Caffeoyl-CoA O-methyltransferase, a plant enzyme of lignin biosynthesis, posed a problem of mixed chemistry. The site was a broad hydrophobic surface of helices and strands, bordered by charged and polar groups, so a binder had to cover nonpolar side chains without stranding polar ones away from water. The binder was a 69-residue helical miniprotein. All structures and binding outcomes here were predicted by computation, not measured.

Target sequence: MNAKKTIEVGVFTGYSLLTTALIFPDDGKIIAIDPDREAYKAGLPFIQKANMTHKIQFIQSDAMKVMNDFLAKGEEGTFDFAFVDADKENYINYHEQLLKLVKVGGIIAYDNTQWFGTVAAPEDDDMLDYLKGCRGHIIKLNSFLENDSRIELAQLSIGDGLTLCKRLK

Starting binder: EYELMNMYLDIIKNSGLSSFDAFIVGFIFLKHQRPRFEKAFLEAGTDSKEVNEIVDLLMEFAEKFKKLQ

Modelled complex:
């Protein structure tokens, strides 16, 4: 299978977007979705230097709205790969739509799906509560994926965790 | 980084992977490098020498990767 169409939910500076574009087929297309364009502006000149802008369609919008619009246009099963590095509380919602958009045999990758141990006692209770909330959402996602018969899952201990979901059905 | 790149390229070269599987291995490698490089992207102006050198390195990896396909 030759990956020709991918979706990236959460773009930030565009590092992941650039690296995906660089190894993607020459005629491949990447739909990149983020409601925040400002961080992407910082990375855009480097995407231009690498001559990768023609592979990328950046959409400044809510990801669920964009994915629902693609489904309304009949784009089920038209994507080969998806990468999610965004708001953790929505990962399960993204998963449901991505399982419709990504073809059987395709892969959906989720970033930040593990927490490595450790912790100095934080001095900032608001930061601690934020981290606990993110951890809670990731635990729910991991449980959901482990029980999802529609996918085969592999978790890799890279950075804060990378989970690969191969769509089976 | 240079030695790790060569290790990943050797895995792809010697493994007989499909094009899609080779893409996934390349994606994993580049994701592994993200913490080292993304900080420089955030701190850069449009003409940062450090970020330009990183982009050149990534383009070299991509060229070698595609030759294995």
């Amino acid at each position: 299978m030759n990956a020709k169409k991918t979706i990236e939910v959460g773009v930030f500076t565009g590092y992941s977007l650039l690296t995906t574009a660089l190894i993607f087929p020459d005629d491949g297309k990447i739909i990149a979705i983020d409601p925040d364009r400002e961080a992407y502006k910082a990375g855009l000149p480097f995407i231009q230097k690498a001559n990768m802008t023609h592979k990328i369609q950046f959409i400044q919008s809510d990801a669920m709205k964009v994915m629902n619009d693609f489904l309304a246009k009949g784009e089920e099963g038209t994507f080969d790969f998806a990468f999610v590095d965004a708001d953790k509380e929505n990962y399960i919602n993204y998963h449901e739509q991505l399982l419709k958009l990504v073809k059987v045999g395709g892969i959906i990758a989720y970033d930040n799906t593990q927490w490595f141990g450790t912790v100095a006692a934080p001095e900032d209770d608001d930061m601690l509560d934020y981290l606990k909330g993110c951890r809670g959402h990731i635990i729910k996602l991991n449980s959901f994926l482990e029980n999802d018969s529609r996918i085969e899952l592999a978790q890799l201990s890279i950075g804060d965790g990378l989970t690969l979901c191969k769509r089976l059905k | 980084e240079y030695e790790l790149m060569n290790m990943y390229l050797d895995i792809i070269k010697n493994s007989g992977l499909s094009s899609f599987d080779a893409f996934i291995v390349g994606f994993i490698f580049l994701k592994h490098q993200r913490p080292r490089f993304e900080k420089a992207f955030l701190e850069a102006g449009t003409d940062s020498k450090e970020v330009n050198e990183i982009v050149d390195l990534l383009m070299e990896f991509a060229e070698k990767f595609k030759k294995l396909q």

Binder helix 2 lay across the target's strands around F81 and I107 and continued past target Y15 to the loop at F12 and T13. Binder helix 3 covered target F46, L22 and I23. Each candidate was made from the running best and compared with it, and every change refers to a binder residue.

## Candidate 1: E38->D

Binder E38, in helix 2, lay against target F12 and Y15 and hydrogen-bonded to T13. As far as binding the target went, E38->D was predicted to be beneficial, and it was carried forward. The shorter aspartate held no steady contact, although binder F37 now reached target F46 and binder F41 reached target T13. Other contacts were lost, so the interface offered no clear explanation.

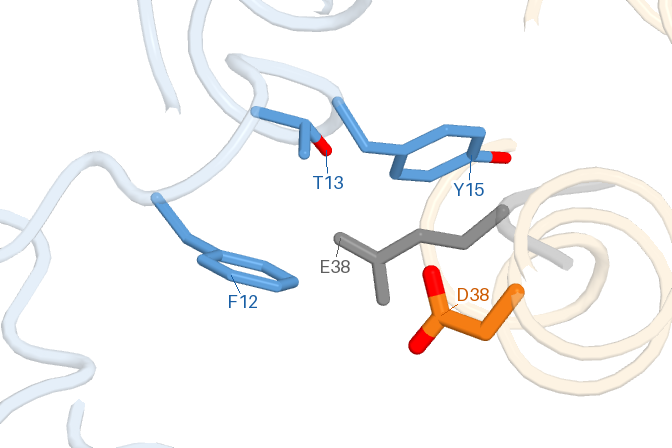
E38->D beside target F12, T13 and Y15, with the old side chain gray, the new one orange and target residues blue. Each close-up shows one of several predicted models, with close polar atoms joined by dashes; the text counts only contacts that most of the models share.

## Candidate 2: F23->R/I28->M/F41->L

In helix 2, binder F23 touched target I23, F24 and F81; binder I28 touched target L156 and I158; and binder F41 touched target T13, A42 and F46. As for this trio, the modelled binder ended up binding worse, and the running best stood. Arginine hydrogen-bonded to the backbone of target I23 but left F81, leucine lost target A42, and methionine kept the old partners. Reduced aromatic packing was a plausible cause, though no change was isolated.

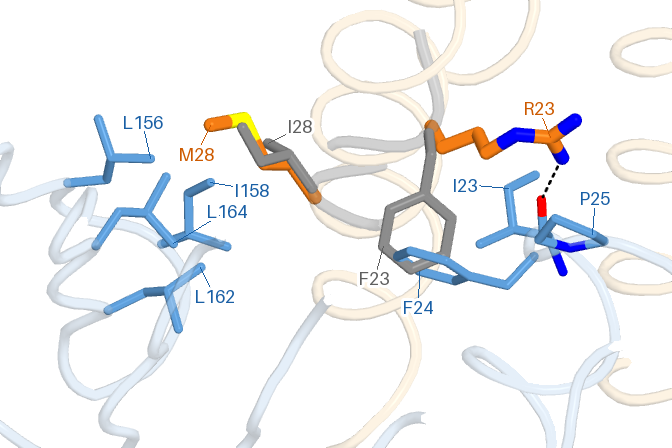
F23->R/I28->M with target I23, F24, P25, L156 and I158.

## Candidate 3: L68->I

Binder L68, near the end of helix 3, had no lasting contact with the target. With L68->I, the predicted association seemed to hold, and the change was not kept. Isoleucine likewise found no partner, as suited a conservative swap outside the interface.

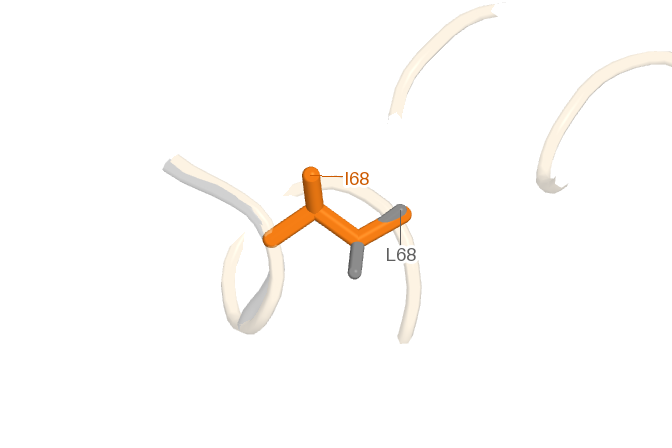
L68->I, with no target residue near enough to draw.

## Candidate 4: Q33->P

Binder Q33, in helix 2, only grazed target Y15. With Q33->P introduced, the computed affinity rose, giving a new running best. Proline also just brushed Y15, but binder D38 now met target F12 and hydrogen-bonded to T13, and binder L58 reached target T19, while a few other contacts lapsed. Proline restricts the backbone and can bend a helix, so it may have reseated its neighbours.

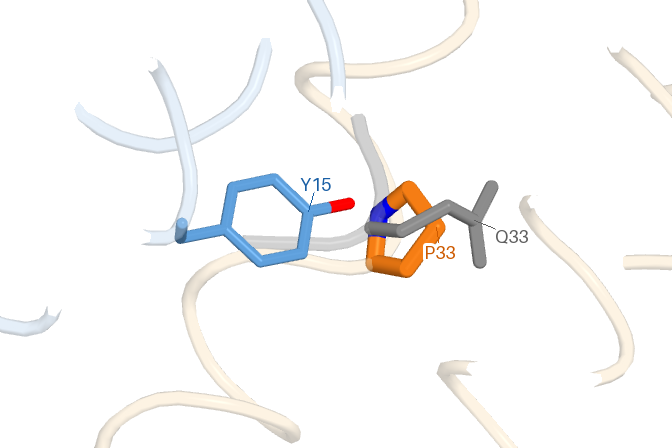
Q33->P beside target Y15.

## Candidate 5: F23->S/F37->L/D38->I

Binder F23 sat among target T20, I23, F24 and F81, binder F37 bridged target Y15 and F46, and binder D38 engaged target F12 and T13. In this model, the three changes appeared to leave the binder far worse at binding, and they were dropped. No reliable pose emerged, so new contacts could not be read. Removing two aromatic rings and a hydrogen-bonding group together probably cost too much of the interface.

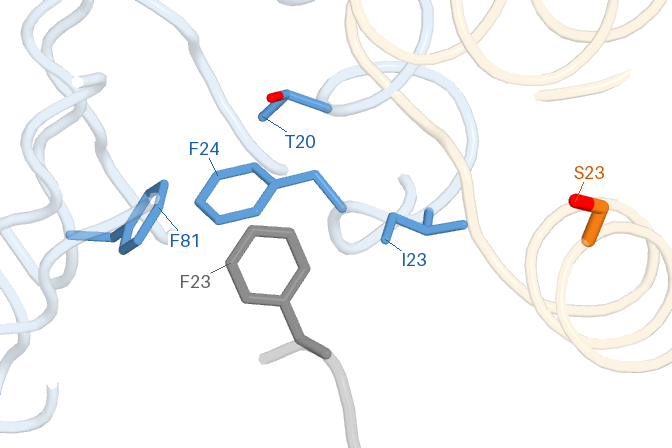
F23->S, laid onto the earlier design's pose, with target T20, I23, F24 and F81.

## Candidate 6: V51->A/L58->A/M59->E

Along helix 3, binder V51 touched target F46, binder L58 touched target Y15 and T19, and binder M59 touched target L22 and A50. For predicted binding, the combination was beneficial, and all three changes were carried forward. A51 kept target F46, A58 made only glancing contact, and E59 kept target L22 alone. Binder P35 gained target G159, while binder D38 and L42 settled against target T13. Smaller side chains on helix 3 may have let helix 2 sit better, but no single change could be credited.

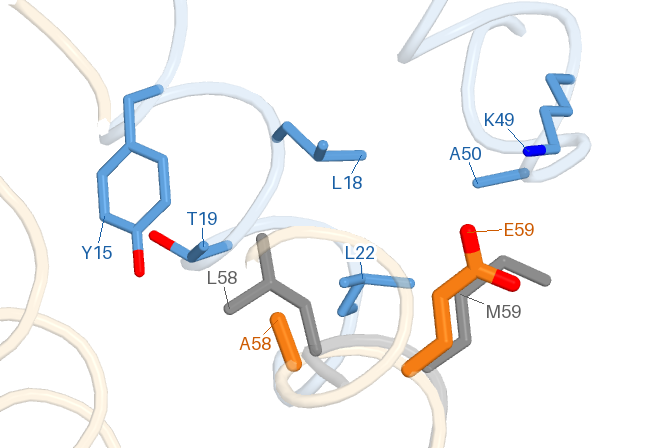
L58->A/M59->E with target Y15, T19, L22 and A50.

## Candidate 7: T46->V

Binder T46, in the loop between helices 2 and 3, rested on target P45 and F46. As for T46->V, the binder was predicted to end up binding far worse, so threonine stayed. Valine made no steady contact, and binder D38 and L42 lost their packing against target T13. Since the two side chains are similar in size, the hydroxyl may have helped to shape the loop.

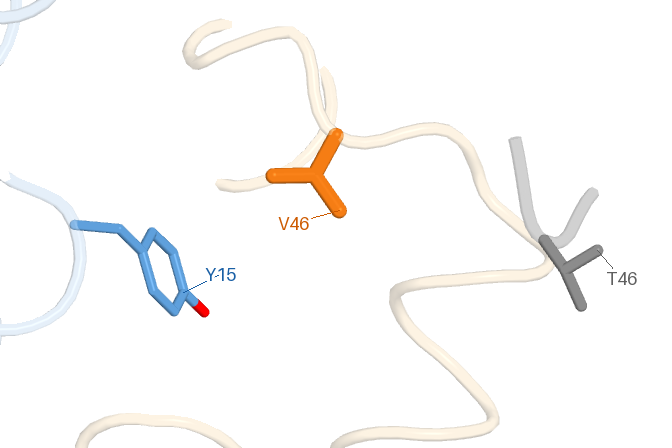
T46->V with target Y15, the old binder laid onto the new pose.

## Candidate 8: F41->A/L42->A

Late in helix 2, binder F41 contacted target T13, A42 and F46, and binder L42 also leaned on T13. With both cut to alanine, the modelled association seemed to deteriorate, and the pair was set aside. Binder A41 scarcely reached target F46, and binder A42 had no stable partner. Methyl groups were probably too short to cover this patch.

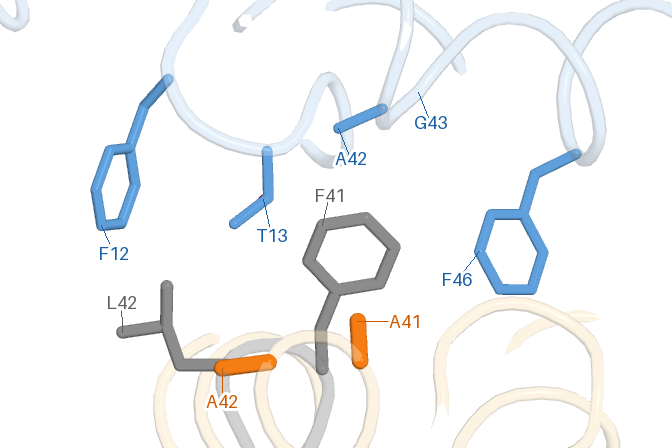
F41->A/L42->A with target F12, T13, A42, G43 and F46.

## Candidate 9: I24->L/P35->I

In helix 2, binder I24 lay on target strand residues F81 and I107, and binder P35 lay against target G159. With both changes introduced, the predicted affinity fell sharply, and neither was kept. The binder could not be placed with confidence. Isoleucine may have altered the helix or crowded the glycine, or leucine may have fitted the strands poorly; these possibilities could not be separated.

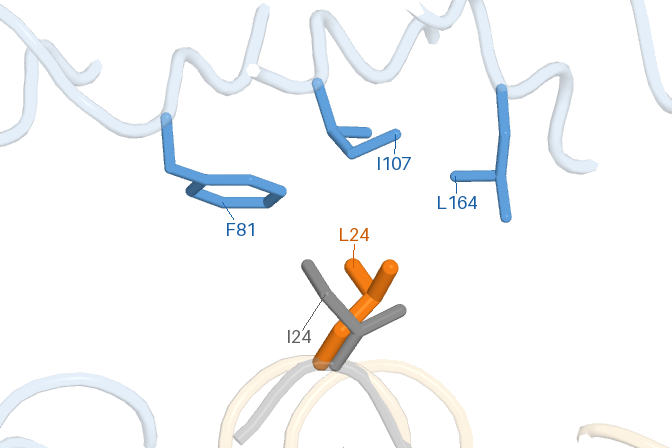
I24->L with target F81, I107 and L164.

## Candidate 10: L30->H/N52->M/F65->M

Binder L30, in helix 2, touched target T19 and I23 and made a backbone hydrogen bond to Y15. In helix 3, binder N52 touched target F46, and binder F65 touched target I23. In this model, the changes appeared to leave the binder far worse at binding, and they were discarded. All three positions kept their partners, yet binder P35 and D38 lost packing against the target's loops. Burying a polar histidine was a possible cost, though the contacts did not establish it.

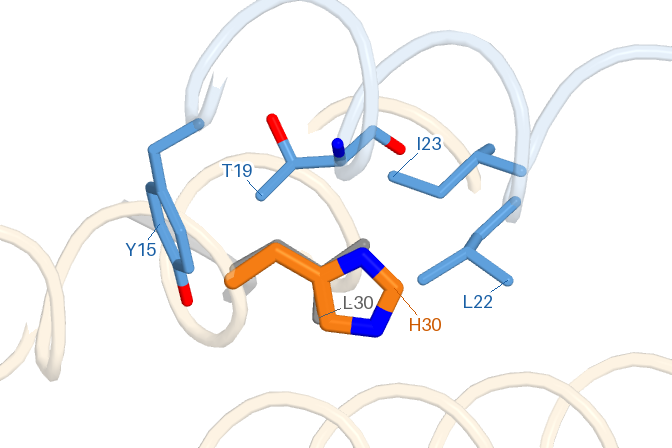
L30->H with target Y15, T19, L22 and I23.

## Candidate 11: K31->Q/H32->Q/F65->Y

Binder K31 and H32, midway along helix 2, touched target F83 and I158 respectively, and binder F65 touched target I23. As far as computed binding went, the set was neutral, and the running best remained. Q31 traded F83 for a hydrogen bond to target T19, while Q32 and Y65 kept the old partners. Each change may have mattered little, or their effects may have cancelled.

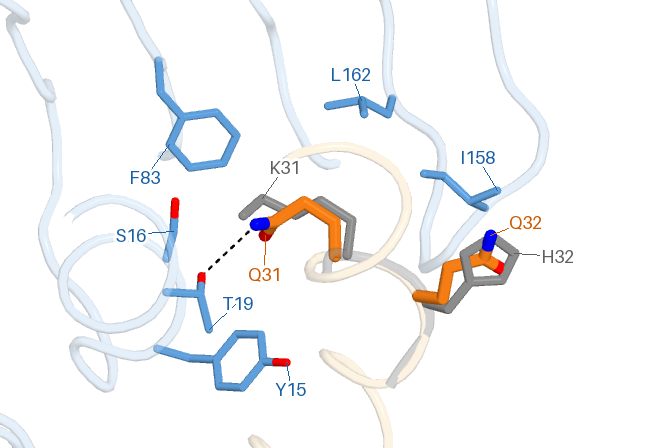
K31->Q/H32->Q with target T19, F83 and I158.

## Candidate 12: K31->Q/E59->M

Binder K31 lay against target F83, and binder E59 against target L22. As for this pair, the modelled binder ended up binding better, and both changes were carried forward. Q31 again hydrogen-bonded to target T19, the restored methionine covered target L22 and A50, and binder N52 regained a hydrogen bond to target K49. Removing charges from largely nonpolar surroundings probably helped. The neutral result of candidate 11 pointed toward methionine, without isolating it.

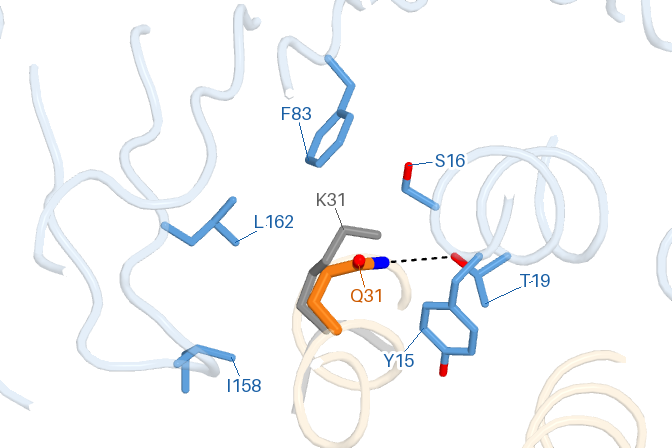
K31->Q with target Y15, S16, T19 and F83.

## Candidate 13: A51->F

Binder A51, early in helix 3, touched target F46. With A51->F, the predicted association seemed to deteriorate, so alanine stayed. The ring still met F46, but binder T46 lost target P45, and the hydrogen bonds from binder Q31 and N52 disappeared. The added bulk probably nudged the binder out of its seat.

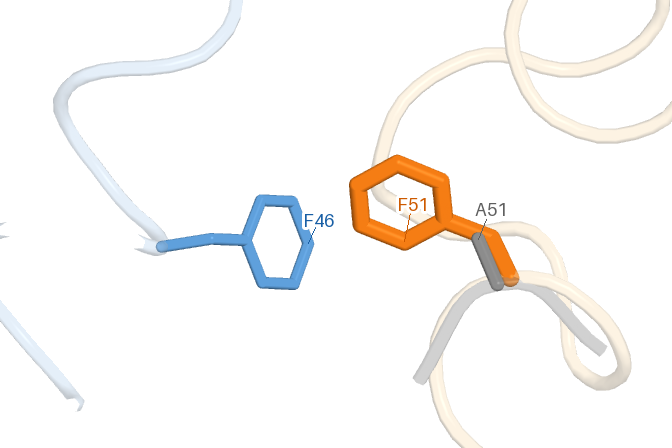
A51->F beside target F46.

## Candidate 14: N52->I/V55->F

In helix 3, binder N52 touched target F46 and hydrogen-bonded to K49, while binder V55 touched target L18 and F46. With both changes introduced, the computed affinity held steady, and neither was adopted. I52 kept F46 without the hydrogen bond, F55 extended to target K49 and A50, and binder D56 lost its salt bridge to K49. Extra packing may have offset the lost polar interactions.

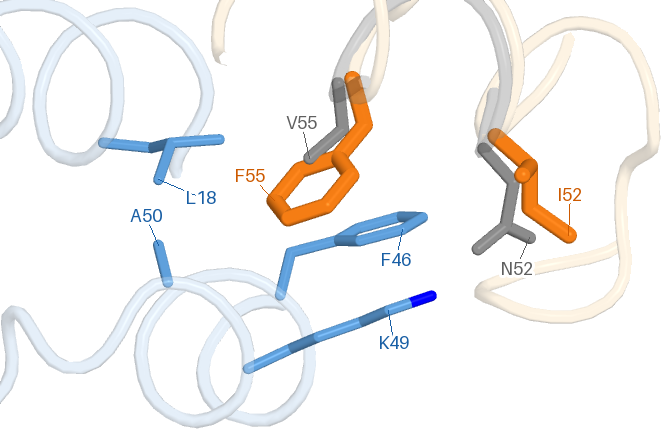
N52->I/V55->F with target L18, F46, K49 and A50.

## Candidate 15: I24->S

Binder I24 covered target F81 and I107. In this model, I24->S appeared to leave the binder worse at binding, and isoleucine was retained. Serine only skimmed I107, and binder F20 lost target A3. A small polar side chain probably left this hydrophobic part of the sheet poorly covered.

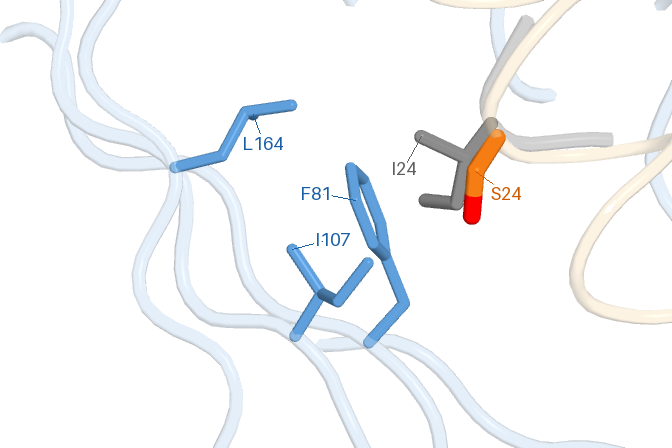
I24->S with target F81, I107 and L164.

## Candidate 16: F20->K/T46->D

Binder F20, early in helix 2, nestled among target A3, D80, G106 and I107, and binder T46 touched target P45 and F46. For predicted binding, the pair was detrimental, and it was not kept. Lysine hydrogen-bonded to the backbone of target G105 but came close to the like charge of target K166, while aspartate preserved the loop's contacts. Lost ring packing and repulsion made position 20 the likelier, though unproven, cause.

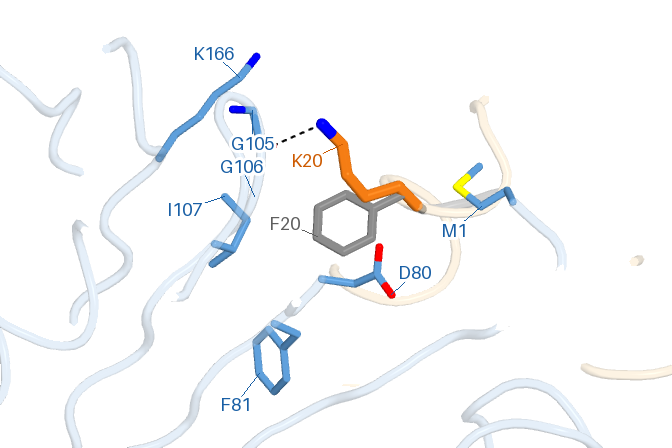
F20->K with target D80, G105, G106, I107 and K166.

## Candidate 17: F41->D/A51->L

Binder F41 spanned target T13, A42, G43 and F46, and binder A51 also touched F46. As for these changes, the binder was predicted to end up binding far worse, and the running best stood. Neither new residue held a contact, the pose shifted, and binder R34 lost target Y15 and its salt bridge to target D85. A charge on a mostly nonpolar patch, with added bulk nearby, probably displaced this end of the binder.

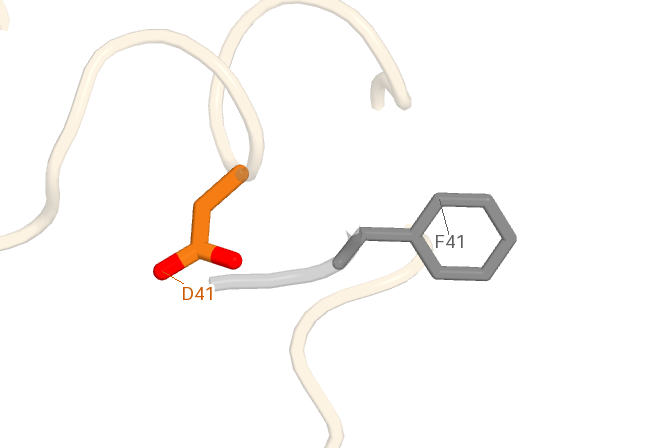
F41->D, the old binder laid onto the new pose, with no target residue near enough to draw.

## Candidate 18: F65->Y

Binder F65 rested on target I23. With F65->Y, the modelled association seemed to hold, and phenylalanine stayed. Tyrosine kept the same contact, suggesting room for a hydroxyl at this edge. Binder F37 gained target T13 and binder R34 lost its salt bridge to target D85, with no evident net effect.

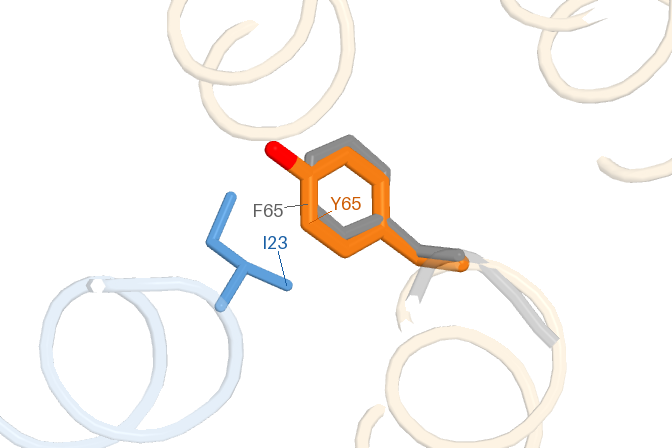
F65->Y beside target I23.

## What the predictions favored

The overall best was candidate 12, which carried K31->Q/Q33->P/E38->D/V51->A/L58->A, with position 59 back at methionine. Its predicted binding was far better than that of the start, and its interface was modelled with confidence.

Final binder: EYELMNMYLDIIKNSGLSSFDAFIVGFIFLQHPRPRFDKAFLEAGTDSKEANEIVDLAMEFAEKFKKLQ

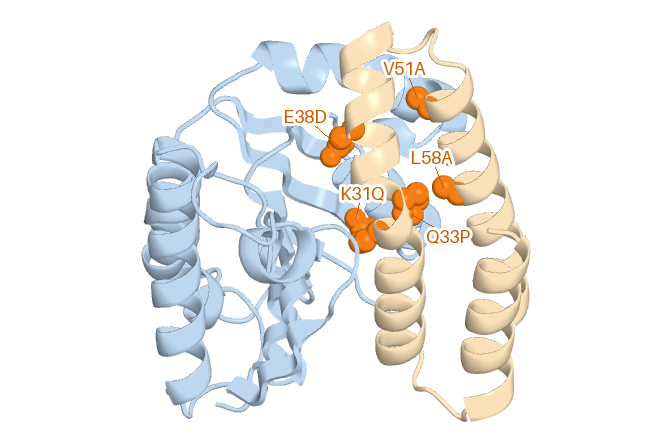
The final complex, with the target pale blue, the binder pale orange and side chains that differ from the start as orange spheres.

The predictions favored a large hydrophobic face on binder helix 2. Binder F20, F23, I24, F27 and I28 covered the target's strands, binder L30 lay on target T19 and I23, and binder F37 and F41 met target F46. Within this face only position 24 was changed alone, and F27 was never varied. The favored helix also had proline at 33 and aspartate at 38, each supported by a single change. Polar contacts ran from binder Q31 to target T19, from binder D38 to target T13, and from binder R34 to target D85 and D111.

Beyond helix 2, the best design paired threonine at loop position 46 with small residues at 51 and 58 and methionine at 59. Tyrosine at binder 65, isoleucine at 68 and the joint hydrophobic swap at 52 and 55 were tolerated without predicted gain.

The predictions argued against valine at binder 46, a bulky ring at 51 and serine at 24. Combinations that put small, polar or charged residues at binder 20, 23, 30 or 41 also fared poorly, as did I24->L/P35->I. Where a charged residue replaced an aromatic one at 20 or 23, a new hydrogen bond to the target's backbone did not rescue the candidate.